The target is an MPN domain-containing protein from Bacteroidota.

Target sequence: MEIKVKLEDLSIHHSEDIYKVMQLFLKREKKLNKDREHFWVIALNRSNYVINIELLSIGNTVHTTPIKPMEVLSIPLQKRALGVILIHNHPSGDLSPSEQDKDVTDLLIQACKLMRTPVLDHVIITEHSYYSFKDSGLLRQLEESNKYVLPYDLEKKYYEEMMSEIRKIEEEHKKTN

Starting binder sequence: MKKEELIKKIVKYLKKAMKEQIKKLRKKGKKVPYGDGYLELFEEEIKFWPKDVLEELLKRVSQ

A model of the two together, with the target as the first chain:
Amino acid sequence: MEIKVKLEDLSIHHSEDIYKVMQLFLKREKKLNKDREHFWVIALNRSNYVINIELLSIGNTVHTTPIKPMEVLSIPLQKRALGVILIHNHPSGDLSPSEQDKDVTDLLIQACKLMRTPVLDHVIITEHSYYSFKDSGLLRQLEESNKYVLPYDLEKKYYEEMMSEIRKIEEEHKKTN
Amino acid sequence: MKKEELIKKIVKYLKKAMKEQIKKLRKKGKKVPYGDGYLELFEEEIKFWPKDVLEELLKRVSQ
Repeated sequence: MEIKVKLEDLSIHHSEDIYKVMQLFLKREKKLNKDREHFWVIALNRSNYVINIELLSIGNTVHTTPIKPMEVLSIPLQKRALGVILIHNHPSGDLSPSEQDKDVTDLLIQACKLMRTPVLDHVIITEHSYYSFKDSGLLRQLEESNKYVLPYDLEKKYYEEMMSEIRKIEEEHKKTN
Repeated sequence: MKKEELIKKIVKYLKKAMKEQIKKLRKKGKKVPYGDGYLELFEEEIKFWPKDVLEELLKRVSQ
């Protein structure tokens, strides 16, 4: 299937543009498992042109392996992006965001805002349509949330994980002495 | 600028931003523990980031 326009020539001004960009991108991808959720990040420059599209997760990883803020931000920062757009698909065809979709979006909004590389929208796509968190007002509701105070919440998680590993090493040492 | 100096400056700005956010939450009556020590783990994580990514992050957080 032929793609008439290069992705780097595309600009995003409305939520529909995001869906069109993803349709063109996915036509260039020869193998996409429509039965699985995929999570992508689009990086935009200051002129609203697409500078990168990255697949971060396949399958139910939104529910079982959380998307880390640092994975979202690394390439967009390297490419000096204005901000990022979050995209995932619902194989069921249901456009409604789940509670888990809202929770991960809230976390990423707060982390990306602190790093001055904002989440500009989150779009759920299906074969025939899309849902925009921005258009629905849900994005602004989550931006005003006080649920996450990053980097405090991120650092606490790593601290607890590190302390768990240290306790394991200390227990091993006691057994050998 | 050395990578270690970049990281220290980034953490300094993030501490300031975090303290400001905590003050806002406390004015709304929310109890938020003060957690300056937790940024040490963040500092250790970004040591593995490329220097050019850290330079861009510093530029952004310092305004």

All structures and effects described here are predicted, and none rests on a binding measurement.

In the L25Y/F42L mutant, predicted recognition of the target is better than in the starting design. On binder helix 1, L25 lies against target N146, whereas Y25 hydrogen-bonds to target Q110, a bond leucine's side chain cannot make. On helix 2, L42 keeps the contact of F42 with target M115. The binder also shifts, so the gain cannot be assigned to either substitution. This mutant becomes the running best.

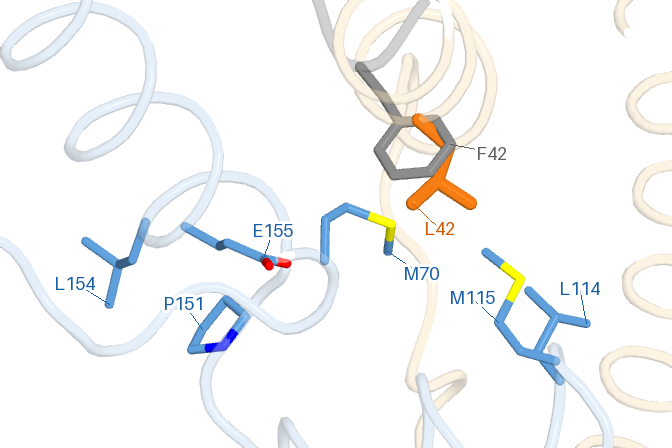
F42L near target M70, L114 and M115, with the old side chain gray, the new one orange and target residues blue. Dashes in these pictures mark polar contacts in a single prediction; the description keeps to bonds found in a majority of the models.

Applied to the running best, D36F/D52T is predicted to strongly disfavor binding. Binder D36 (helix 2) and D52 (helix 3) only graze target Y152 and Q78, respectively, and the mutant has no reliable bound model. Such marginal contacts do not explain the loss.

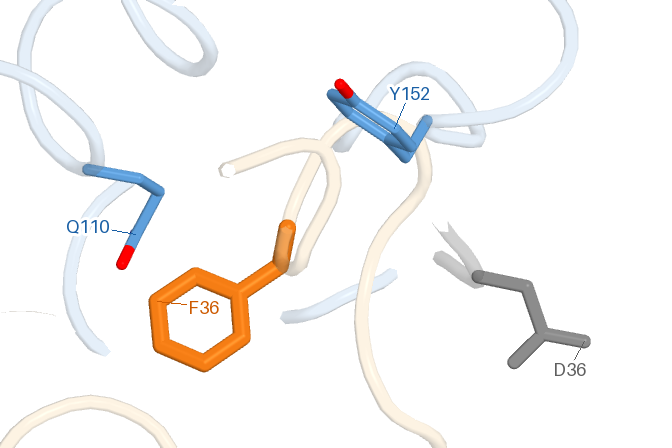
D36F overlaid on the earlier pose, with target Q110 and Y152.

Against the target, V53H/E56Q makes for a much worse predicted binder. On helix 3, V53 packs against target L77 and Q78, and E56 forms a salt bridge with target R80. The mutant cannot be placed confidently, possibly because glutamine lacks the complementary charge or because histidine is too bulky and polar for the valine site.

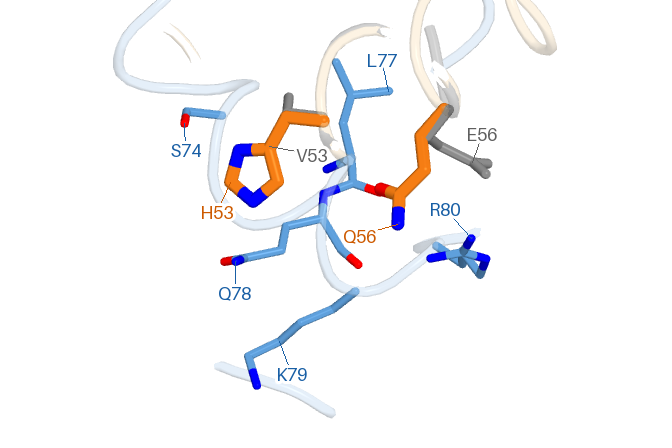
V53H/E56Q overlaid on the earlier pose, with target L77, Q78 and R80.

In the L41F/K59R mutant, predicted recognition is far better. On helix 2, L41 contacts target Y152, while F41 only brushes target P69. On helix 3, K59 has no stable target contact, and R59 lies near another positive charge. Neither change explains the gain directly, but the binder repositions and its loop residue W49 gains hydrophobic contact with target M115, which may contribute. Both substitutions are carried forward.

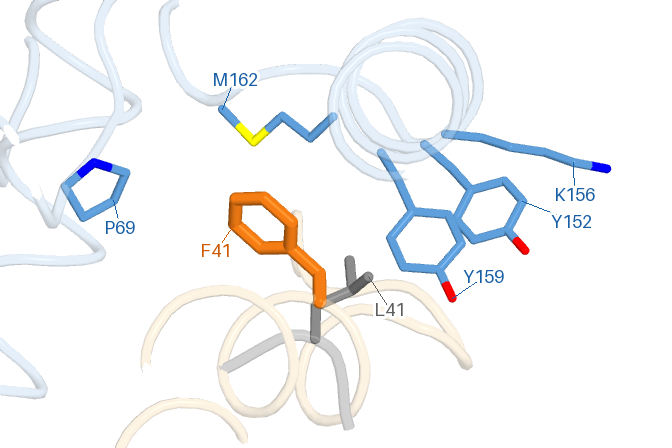
L41F with target P69, Y152 and Y159.

Applied to the running best, Q21R/Y38L/D52N is predicted to favor binding. On helix 1, Q21 hardly reaches the target, whereas the longer R21 hydrogen-bonds to the side chain and backbone of target Q110 and lies along L114. On helix 2, the swap to L38 moves the contact from target L114 to Q110 and A111. On helix 3, N52 turns a glancing contact with target Q78 into a hydrogen bond, and binder E45 also gains a salt bridge with target K68. The added polar bonds plausibly help, and all three substitutions are kept.

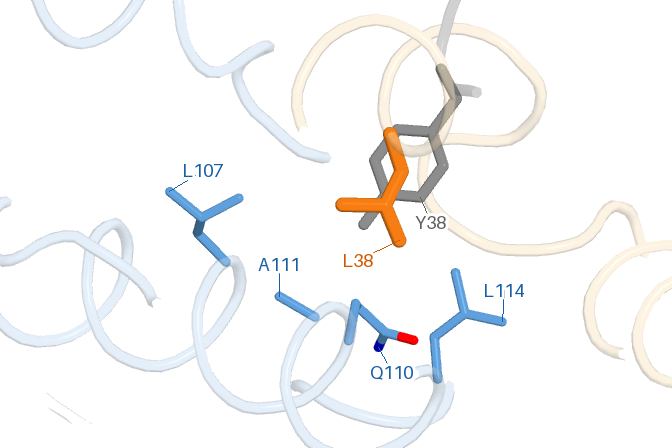
Y38L with target Q110, A111 and L114, the old binder overlaid on the new pose.

Against the target, K31R/Y34F/L57Y makes for a much worse predicted binder. Binder loop residue Y34 contacts target D106, L107, Q110 and Y148 through L150, and hydrogen-bonds to the V149 backbone. Lacking the hydroxyl, F34 loses that bond and the Y148 and V149 contacts. Loop position 31 still grazes target N146, and Y57 on helix 3 still meets target L77 and M115. The lost bond is a likely cause, although the larger Y57 may also contribute.

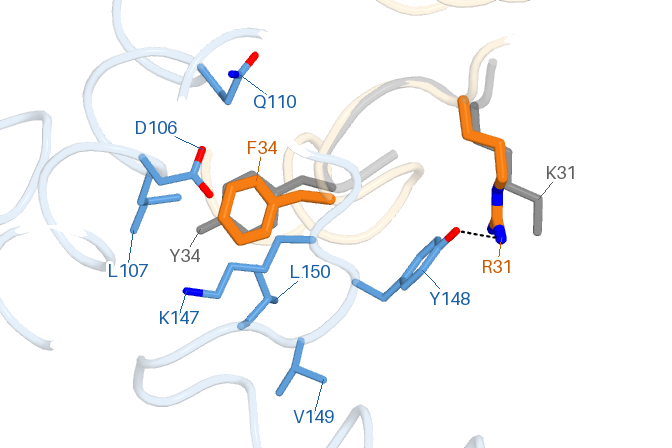
Y34F and K31R with target D106, Q110, Y148 and V149.

In the K2S/G37E mutant, predicted recognition is intact. Binder position 2 has no lasting target contact with either residue. On helix 2, E37 rests against target L150, which glycine scarcely reaches, but the added contact brings no evident benefit. The running best is unchanged.

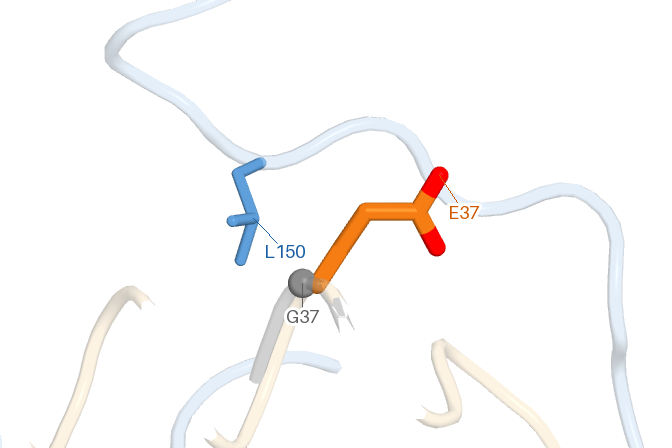
G37E beside target L150.

Applied to the running best, I7V/V32P is predicted to be binding-neutral. Position 7 on helix 1 stays clear of the target, and loop position 32 skims target N146 as either valine or proline. Both appear peripheral, and neither substitution is kept.

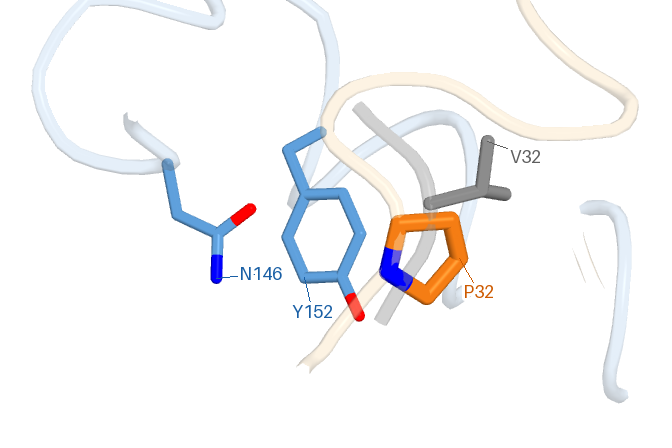
V32P with target N146 and Y152, the old binder overlaid on the new pose.

Against the target, M18Y/Y34H/F41Y makes for an essentially unchanged predicted binder and is not adopted. Y18 on helix 1 preserves the methionine's contact with target L114. Y41, like F41 in the running best, packs against target P69, L107 and P151. H34 touches fewer residues than tyrosine, but retains the hydrogen bond to the target V149 backbone and adds one to D106. The contrast with F34 suggests that this site needs a ring able to hydrogen-bond.

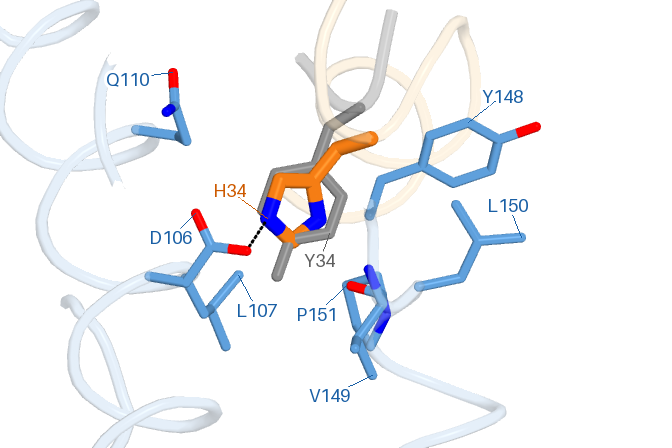
Y34H with target D106, Q110 and V149.

In the V11M/V32P mutant, predicted recognition is about the same. Position 11 on helix 1 makes no persistent target contact before or after, and P32 remains at the fringe of target N146. Binder Y34 gains a hydrogen bond to the target L107 backbone, without displacing the running best.

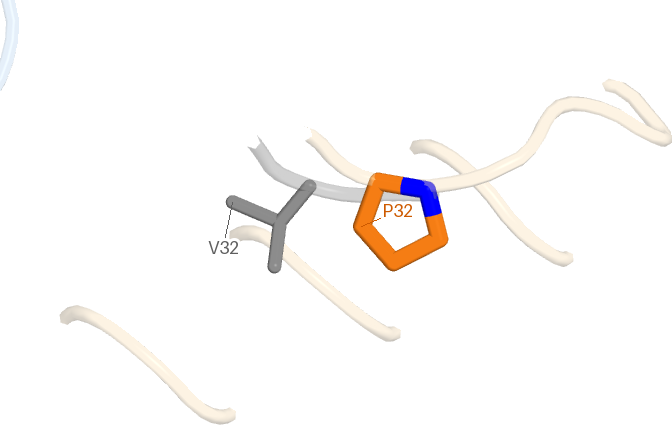
V32P, with no target residue close enough to be drawn.

Applied to the running best, L14I/M18F is predicted to strongly disfavor binding. On helix 1, L14 packs against target L114 and M115, which I14 barely reaches, while F18 keeps the L114 contact. The binder shifts and loses its salt bridge to target K68 and hydrogen bond to Q78. Because an aromatic residue at 18 is tolerated in the M18Y-containing mutant, the beta-branched shape of isoleucine is the likelier cause.

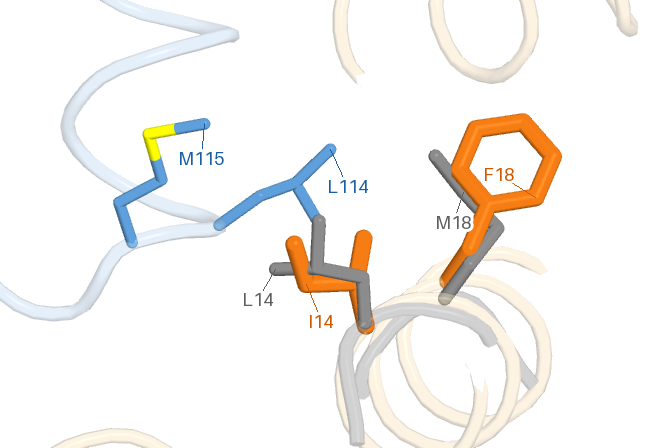
L14I/M18F with target L114 and M115.

Against the target, K2S/V32P makes for a predicted binder on a par with the running best, which stays in place. S2 remains away from the target, and P32 gives up the valine's faint contact with target N146, again suggesting that these positions contribute little.

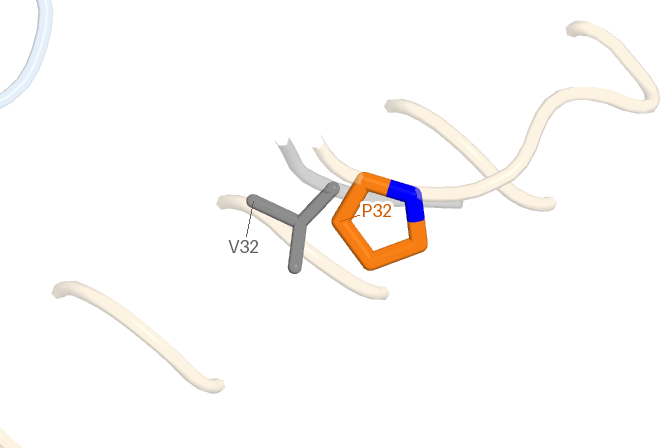
V32P, with no target residue within drawing range.

In the R21K/E56W mutant, predicted recognition is far poorer, and no dependable bound model emerges. Lysine keeps the charge of binder R21 but lacks the guanidinium group suited to bonding with both the side chain and backbone of target Q110. Tryptophan, like glutamine before it, cannot replace the salt bridge from binder E56 to target R80. Either change could be responsible.

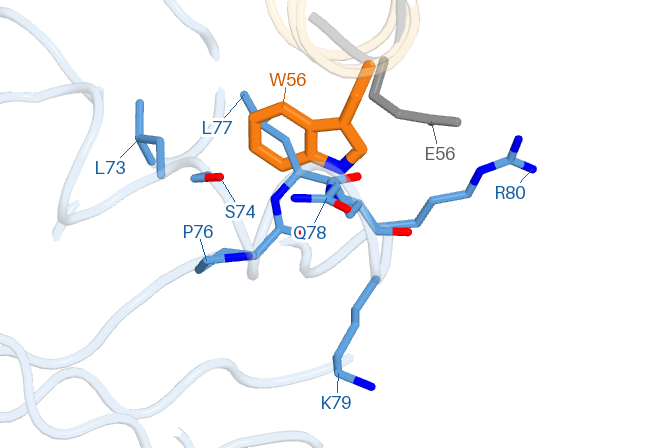
E56W overlaid on the earlier pose, with target L77, Q78 and R80.

Applied to the running best, K31M/R59S is predicted to disfavor binding. In the binder loop, M31 trades a marginal contact with target N146 for packing on Y159. On helix 3, R59 lies against target R80 despite their like charges, and the short S59 loses this contact. That packing may outweigh the repulsion, although an effect of M31 is not excluded.

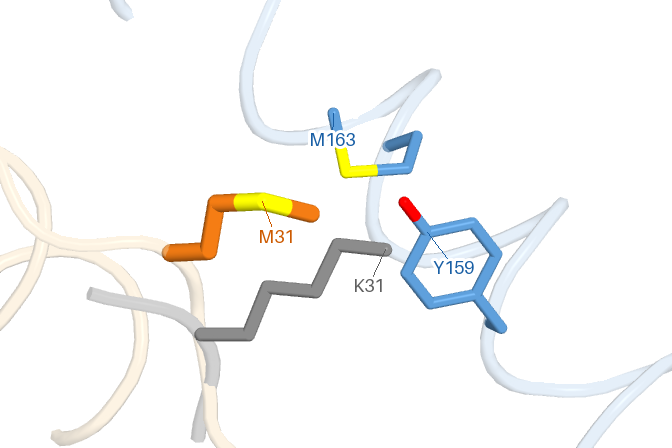
K31M with target Y159 and M163, the old binder overlaid on the new pose.

Against the target, R60M/Q63D makes for a much worse predicted binder, with no well-defined pose. R60 on helix 3 packs against target L77 and R116 and hydrogen-bonds to T117 and the backbones of A81 and R116. Methionine cannot reproduce this network. The terminal binder residue Q63 bonds to target R116 through its backbone, which aspartate also has, so R60M is the more probable cause.

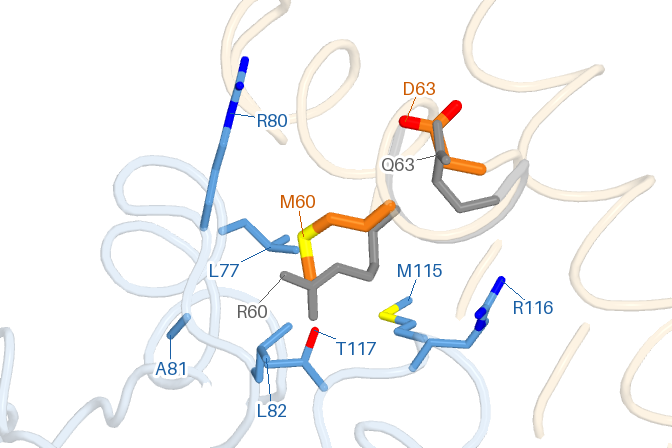
R60M/Q63D overlaid on the earlier pose, with target A81, R116 and T117.

In the R21Q/F41I mutant, predicted recognition is far poorer. Binder Q21 loses the arginine's hydrogen bonds to target Q110, and I41 leaves target P69, L107 and P151 for Y159. The binder shifts, breaking its salt bridge with target K68. The result is consistent with a preference for arginine at 21 and an aromatic ring at 41, but does not separate the two.

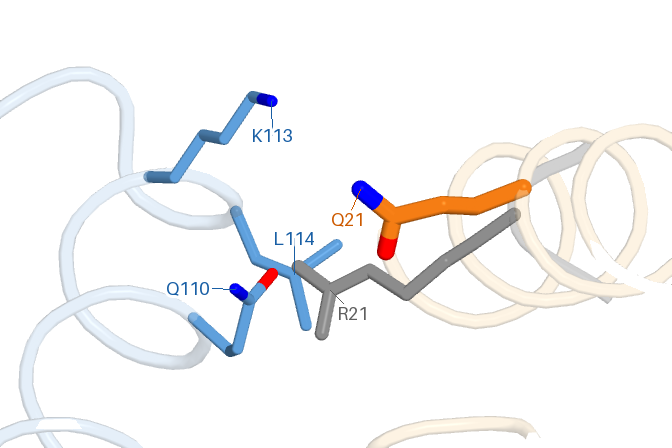
R21Q with target Q110, K113 and L114, the old binder overlaid on the new pose.

The best design overall carries Q21R/L25Y/Y38L/L41F/F42L/D52N/K59R. It has a confidently modelled interface and is predicted to bind far better than the starting design.

Final binder sequence: MKKEELIKKIVKYLKKAMKERIKKYRKKGKKVPYGDGLLEFLEEEIKFWPKNVLEELLRRVSQ

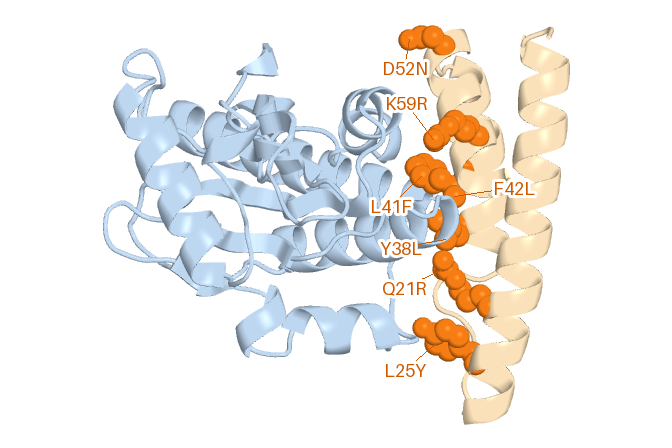
The final complex, with the target pale blue, the binder pale orange and side chains that differ from the start as orange spheres.

The predictions favor a hydrophobic center, with binder L14, M18, L42, W49 and L57 covering target L114 and M115, L38 against A111, and phenylalanine or tyrosine at 41 against P69, L107 and P151. Around it they favor specific polar partners: binder R21 for target Q110, tyrosine or histidine at 34 for the V149 backbone, E45 for K68, N52 for Q78, E56 for R80, and R60 for A81, R116 and T117. Binder Y25 and R59 add contacts with target E143 and R80, while positions 2, 7, 11, 32 and 37 tolerate the substitutions tried.

Because no substitution is tested alone, the cautions are inferences. The predictions argue against isoleucine at binder positions 14 or 41, a ring that cannot hydrogen-bond at 34, loss of the negative charge at 56, and replacement of the arginines at 21 and 60.